# Fitting an antibody to the KH-like domain of Der

An aspartate on one of the target's helices is a meeting point for antibody loops, which reach both its acidic side chain and its backbone. It belongs to the KH-like domain of the GTPase Der from Allorhizobium ampelinum.

The target sequence is: KRISTAKLNRWLDSVQTQHPPPAVSGRRLKLKYMTQVKARPPAFMISCTRPDSVPESYIRYLTNGLRADFNMPGVPIRIHLKASE

The starting antibody Fv is: VH: QVQLVQSGAEVKKPGSSVKVSCKASGGSFNYFAISWVRQAPGQGLEWMGGIISYIDTTNYAQKFQGRVTITADESTSTAYMELSSLRSEDTAVYYCARLRRLPNNSLYFDVWGQGTMVTVSS VL: QSVLTQPPSVSGAPGQRVTISCTGGNSNSRRSYIIHWYQQLPGAAPKLLIYGSNKRPSGVPDRFSGSQSGTSASLAITGLQADDEADYYCQSYDLTLNVHFFGGGTQLTVL

Predicted starting complex, target first:
């Protein structure tokens, strides 16, 4: 199943606003936009300020949220982080 | 501050349907995720399903799958729950509640509507 | 069974401490098994009392506290008052099944 970029970015804004990524070394992380790059299995690309600094626990927060909010129980999900600019 | 205001009490005959509304005020549509929970007289709370309006996603408890339909109207910040093929055991108070998320993806209900009594009698 | 088990009733005298247990049966839940608590006064809608196992929302007095170890959670009420007489429900979310479930409720009587 493919999820529209519009829905993904409304979702990303909501989950990040509720629980932003923790600051790493005193610096805030920002997840800027999201697209789905593969449908089977679902894979997503997220543009962010410091991809190497995003904690694994926050990636689990996102993958578990995707499964719950888009009705994909038990589906393996990949998230790829990319530096913005 | 978010408030949830539900439609008034209903008396229905077996075999009919009921549609209960839940209007959110004081919140933005970005956080309009609503579940429906019912409580039969003298009984406990039972989750029926929910909707995340801004991504148009619904999820239903298996017990109600096929009989319940949950929708939302973003322009009026109102969610609806329709339960069809009513039986006497559907007599209950029906609550809407706002869904919130913790960082570990546990989910809970922080604001509840006042409840809507639905009585199914022949 | 994904059923949360609560005692059907508890009682206490004014000023005393009572606890209400909530025991989860689904050990397949990972680290996301977290218990939340709701108070339902007679004739009223449920109200959030404790979330995230031990956090109080604004307006809930600190004589209400929650704790959790593994599959066992507890709601403690100290300085018991007549106005605490209510039904109390625990609730959790099963991330694997994407469902919510409530305990059967505990009726608190203040003697």
């Amino acid at each position: 199943k493919r999820i529209s970029t519009a829905k993904l970015n409304r979702w990303l804004d909501s989950v990040q606003t509720q629980h932003p990524p923790p600051a790493v070394s005193g610096r805030r992380l920002k997840l800027k936009y999201m697209t789905q790059v593969k449908a089977r299995p679902p894979a997503f690309m997220i543009s962010c300020t410091r991809p190497d600094s995003v904690p694994e626990s926050y990636i689990r927060y996102l993958t578990n949220g995707l499964r719950a909010d888009f009705n994909m129980p038990g589906v393996p999900i990949r998230i790829h982080l990319k530096a913005s600019e | 501050q978010v408030q949830l205001v539900q439609s008034g009490a209903e008396v229905k005959k077996p075999g009919s349907s009921v549609k209960v509304s839940c209007k959110a005020s004081g919140g933005s549509f970005n956080y309009f995720a609503i579940s429906w929970v019912r409580q039969a007289p003298g009984q406990g709370l039972e989750w029926m399903g929910g909707i995340i309006s801004y991504i148009d996603t619904t999820n239903y408890a298996q017990k109600f799958q096929g009989r319940v339909t949950i929708t939302a109207d973003e322009s009026t910040s109102t969610a609806y729950m329709e339960l069809s093929s009513l039986r006497s055991e559907d007599t209950a108070v029906y609550y809407c509640a706002r869904l919130r998320r913790l960082p570990n993806n546990s989910l809970y209900f922080d604001v509840w509507g006042q409840g809507t009594m639905v009585t199914v009698s022949s | 069974q994904s059923v949360l088990t609560q005692p059907p009733s508890v009682s206490g005298a004014p000023g005393q401490r009572v606890t209400i247990s909530c025991t989860g049966g689904n050990s397949n839940s990972r680290r996301s098994y977290i218990i939340h608590w709701y108070q339902q006064l007679p004739g009223a809608a449920p109200k959030l009392l404790i979330y995230g196992s031990n956090k109080r929302p604004s307006g809930v007095p600190d004589r209400f506290s929650g704790s959790q170890s593994g599959t066992s959670a507890s709601l403690a009420i100290t300085g018991l008052q007549a106005d605490d007489e209510a039904d109390y429900y625990c609730q959790s979310y099963d991330l694997t099944l994407n469902v919510h479930f409530f305990g059967g409720g505990t009726q608190l009587t203040v003697l």

All structures and binding outcomes here are computed predictions, not measurements. Numbering is sequential along each chain, and antibody residues are marked VH or VL. Each candidate is compared with the reference, the best design so far.

## CDR-H3 and the helix bearing target D69

What does R to K at VH position 101 do to binding? Predicted binding holds about steady, so the reference stays. The arginine forms a salt bridge with target D69, rests against Y61 and has a backbone hydrogen bond with H19. Lysine keeps the bridge and the Y61 contact, touches target V15 and moves the backbone bond to Q18. Either long, positive side chain seems able to serve the aspartate.

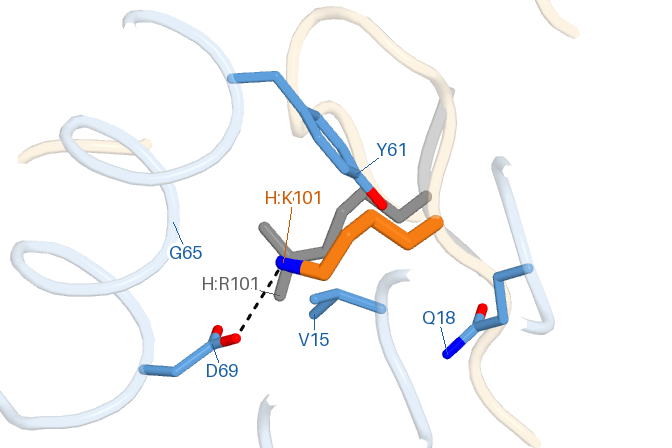
R to K at VH position 101, with the old side chain gray, the new one orange and target V15, Q18, Y61 and D69 blue. Here and below, any dashes link polar atoms that lie close in one sampled model; some don't hold up in repeat predictions, and the text doesn't count them.

Does binding go down after N to S at VH position 105? No, it is predicted to rise, and this candidate becomes the reference. Asparagine lies against target Y61 and N64 and hydrogen-bonds to the Y61 backbone. Serine gives up Y61 but touches N64 and hydrogen-bonds to it. A short side chain with a hydroxyl may fit more comfortably beside that amide.

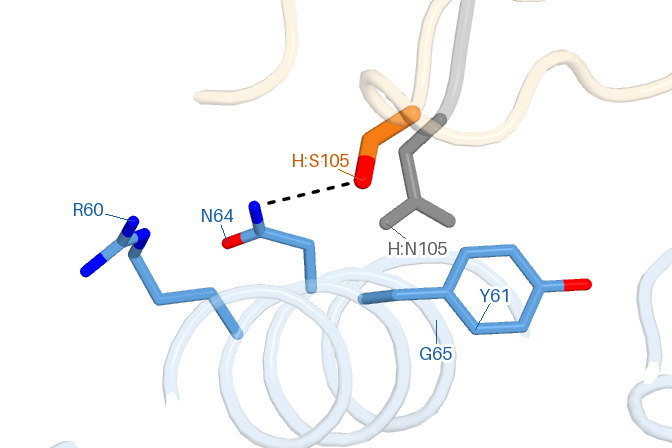
N to S at VH position 105, beside target R60, Y61, N64 and G65.

How should S to K at VH position 105 rank against the reference? Far below it in predicted binding, so serine stays. Lysine still touches target N64, but the hydrogen bond is gone. Its long, charged side chain probably suits this spot poorly.

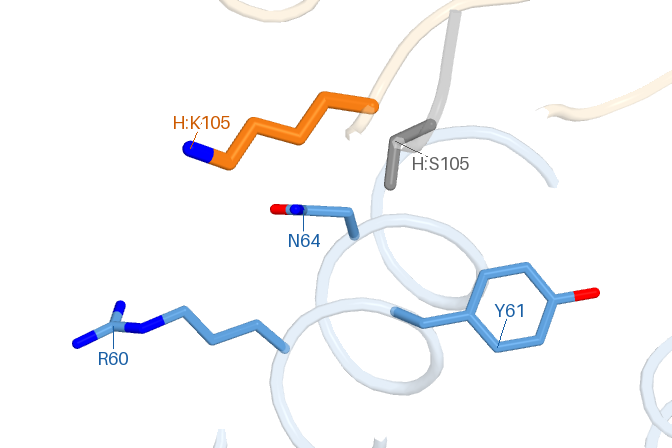
S to K at VH position 105, with target R60, Y61 and N64.

Does S to R at VH position 105 make a better binder? No, the prediction is a much worse one. Arginine also touches target N64 without bonding to it. In addition, VH T58 loses its backbone hydrogen bond with target N71, and VL N98 no longer rests against target A68, suggesting that bulk here disturbs neighbouring loops.

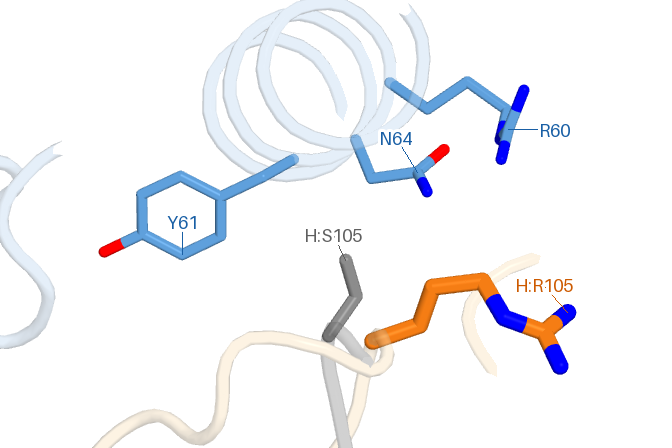
S to R at VH position 105, with target R60, Y61 and N64.

## CDR-H1 and the helix bearing target D13

What does Y to K at VH position 31 do to binding? It strengthens predicted binding, and lysine joins VH S105 in the reference. Tyrosine hydrogen-bonds to target D13 and lies against D13 and S14. Lysine forms a salt bridge with D13, touches target T17 and makes backbone hydrogen bonds with S14 and Q18. A flexible, positive side chain plausibly complements this acidic, polar patch better than a ring does.

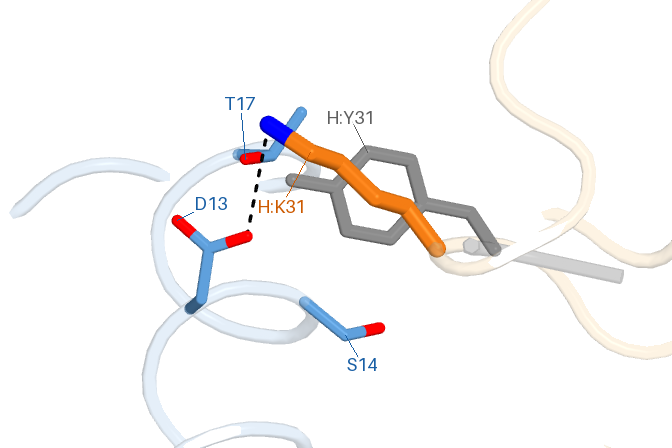
Y to K at VH position 31, beside target D13, S14 and T17.

## The VH loops across both helices

After P to V at VH position 103, does binding fall? Yes, it is predicted to fall, and proline stays. Proline rests against target H19, while valine touches Y61 as well. Some hydrogen bonds appear elsewhere, but VH K31 loses its contact with target T17 and its backbone bonds with S14 and Q18. The contacts do not clearly explain the net loss.

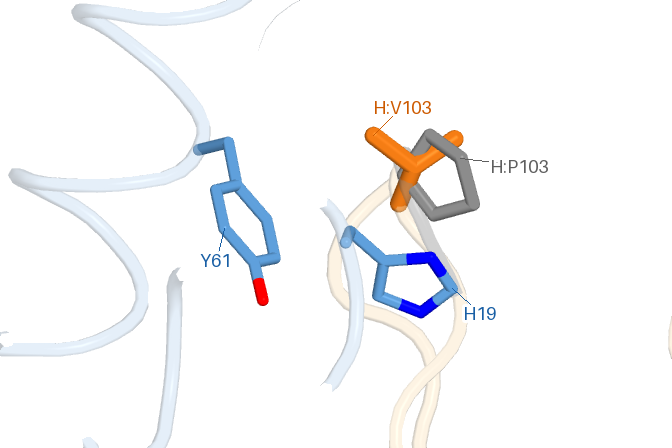
P to V at VH position 103, with target H19 and Y61.

Where does a candidate with D to T at VH position 56 and S to Y at VH position 105 rank? Far below the reference in computed binding. Threonine replaces a salt bridge to target K7 with a hydrogen bond. Tyrosine spreads over target Y61, N64, G65 and A68 and bonds to D69, but lacks serine's bond to N64. Either mutation could be responsible, and touching more of the target evidently guarantees nothing.

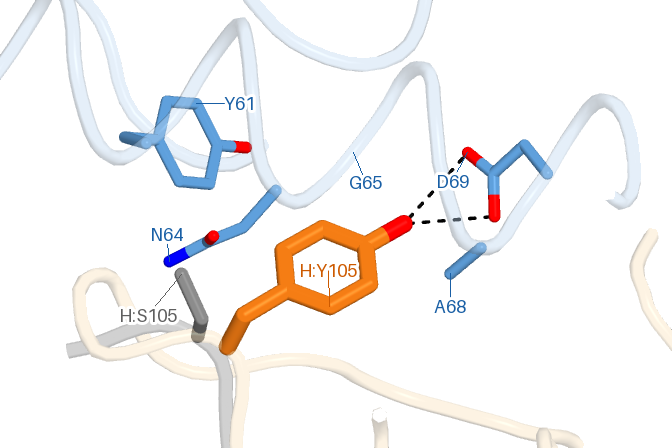
S to Y at VH position 105, among target Y61, N64, G65, A68 and D69.

Do F to Y at VH position 32 and P to L at VH position 103 improve the binder? No, it is predicted to be about the same, and neither is kept. Either ring at position 32 lies against target Q18. Leucine retains target H19 and also reaches Y58 and Y61. Proline therefore seems replaceable in this pairing, although the mutations could be offsetting each other.

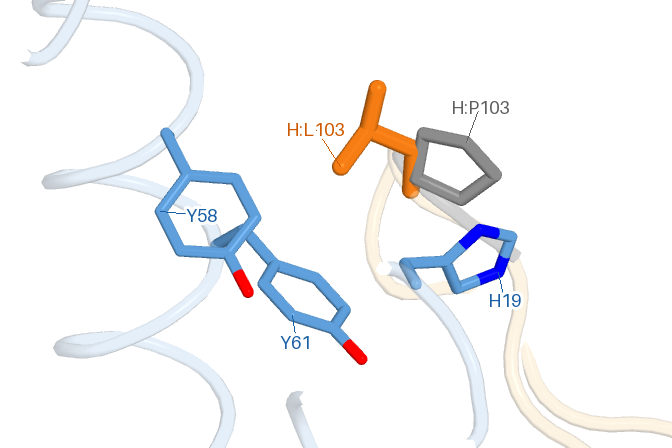
P to L at VH position 103, with target H19, Y58 and Y61.

What does S to R at VH position 105 do now that the reference carries VH K31? It again weakens predicted binding greatly. As before, the hydrogen bond to target N64 disappears and VL N98 stops resting against target A68. A new bond from VL N98 to target N71 apparently cannot compensate.

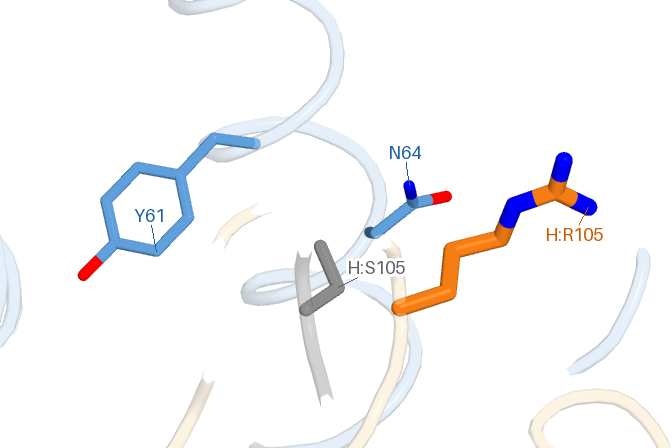
S to R at VH position 105, beside target Y61 and N64.

Does binding drop with D to F at VH position 56 and R to L at VH position 101? Yes, predicted binding drops steeply. In the reference, these residues form salt bridges with target K7 and D69 respectively, which hydrophobic replacements cannot do. That is a plausible cause, but this candidate cannot be placed reliably on the target, so its contacts are unknown, as is each mutation's share of the loss.

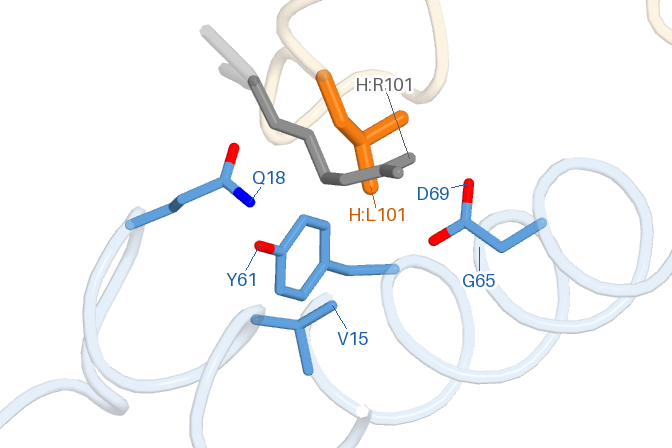
R to L at VH position 101, with target V15, Q18, Y61 and D69.

How should F to Y at VH position 32 together with I to R at VH position 52 rank? Above the reference in predicted binding, so both are carried forward. Tyrosine keeps the ring contact with target Q18. Isoleucine only leans on target D69, whereas arginine also forms a salt bridge with it. Meanwhile, VH K31 settles against target S14 and gains a hydrogen bond to T17. The new bridge is an appealing explanation, but neither mutation is tested alone.

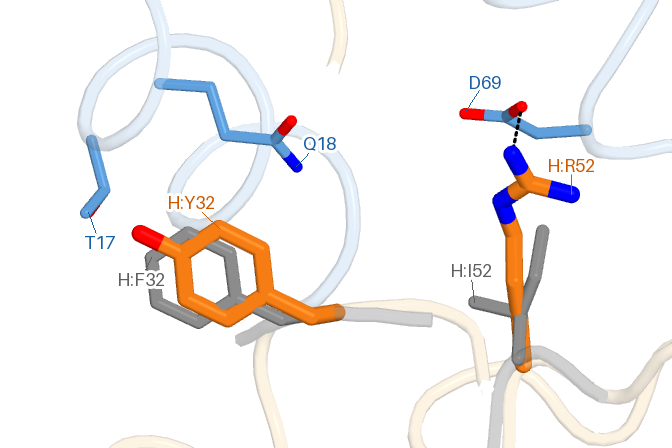
F to Y at VH position 32 and I to R at VH position 52, with target T17, Q18 and D69.

## Around target R10 and W11

Do Y to D at VH position 32 and I to F at VH position 55 make a better binder? No, a worse one is predicted, and the reference stands. Aspartate loses the ring's contact with target Q18 and finds no lasting partner. Phenylalanine keeps isoleucine's contacts with target K7, W11, D69 and F70 and adds R10, while VH K31 loses its hold on target S14 and its bond to T17. The missing ring, the added bulk or both may be at fault.

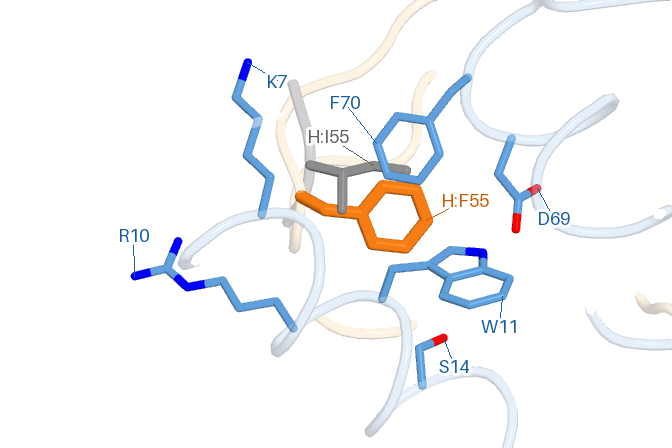
I to F at VH position 55, among target K7, R10, W11, D69 and F70.

What does Y to L at VH position 54 do to binding? It weakens modelled binding sharply, so tyrosine stays. Leucine preserves the backbone bond and side-chain contact with target R10, but neither touches nor hydrogen-bonds to S14 as tyrosine does. VH K31 also loses interactions, including its salt bridge with target D13. The tyrosine may help seat CDR-H1 as well as its own loop on this helix.

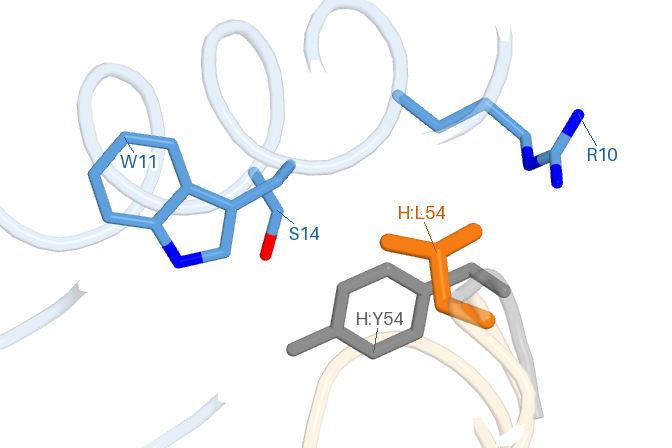
Y to L at VH position 54, beside target R10, W11 and S14.

## The CDR-H3 and CDR-L3 side

Does binding decline after S to N at VH position 105 and Y to N at VL position 93? Yes, it is predicted to decline, and neither is kept. VH N105 returns to bonding with the backbone of target Y61 instead of with N64. VL Y93 only grazes target A68, and its replacement has no stable contact. VH T57 and T58 also lose their hydrogen bonds with target D69 and N71. This fits the earlier preference for serine, though the VL mutation may contribute.

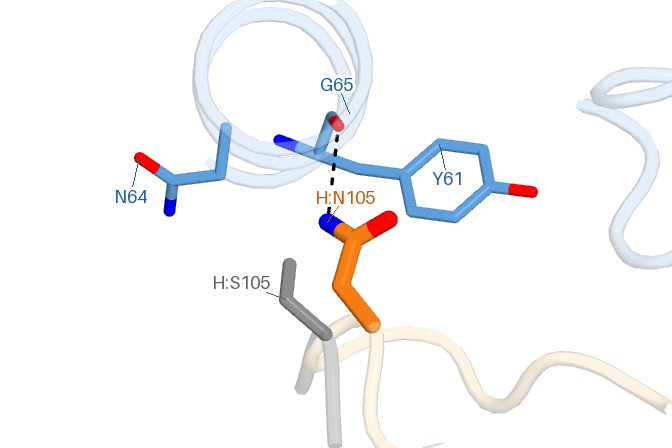
S to N at VH position 105, with target Y61, N64 and G65.

Where does T to S at VL position 96 rank? About level with the reference in predicted binding, so threonine stays. Both residues merely brush target P73, and a methyl group at this edge probably matters little.

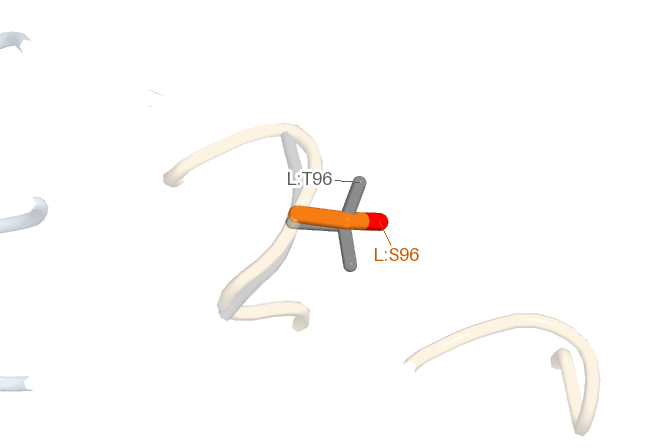
T to S at VL position 96, with no target residue near enough to draw.

## The whole interface

The best design carries four VH mutations: Y to K at position 31, F to Y at position 32, I to R at position 52 and N to S at position 105. It is predicted to bind far better than the starting antibody, and its interface is modelled with confidence.

Its sequence is: VH: QVQLVQSGAEVKKPGSSVKVSCKASGGSFNKYAISWVRQAPGQGLEWMGGIRSYIDTTNYAQKFQGRVTITADESTSTAYMELSSLRSEDTAVYYCARLRRLPNSSLYFDVWGQGTMVTVSS VL: QSVLTQPPSVSGAPGQRVTISCTGGNSNSRRSYIIHWYQQLPGAAPKLLIYGSNKRPSGVPDRFSGSQSGTSASLAITGLQADDEADYYCQSYDLTLNVHFFGGGTQLTVL

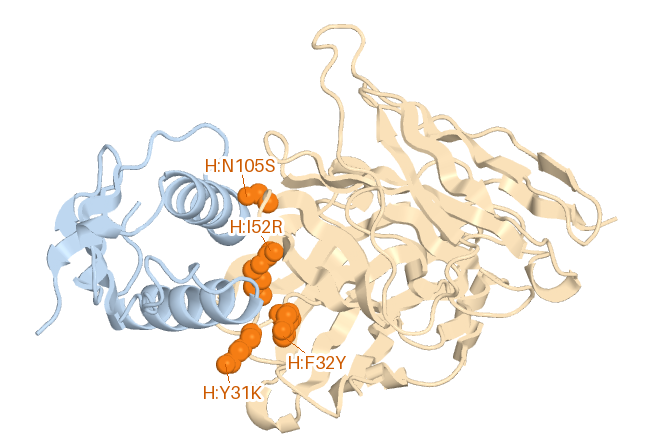
The final complex, with the target pale blue, the antibody pale orange and the side chains that differ from the start as orange spheres.

What does this target want from a binder? The predictions favor positive side chains facing its aspartates: VH K31 at target D13, and arginine or lysine at VH position 101 at target D69. VH R52 also reaches D69 and is favored together with VH Y32, whose ring meets target Q18. The preferred design keeps VH Y54 against target R10 and S14, hydrophobic VH I55 against target W11 and F70, and VH D56 near target K7. At VH position 105, the favored residue is a small serine that hydrogen-bonds to target N64.

The predictions argue against long or bulky residues at VH position 105, leucine at VH position 54, valine at VH position 103, and making VH positions 56 and 101 hydrophobic together. Across this site, they tend to favor matched charges and well-placed hydrogen bonds over extra bulk.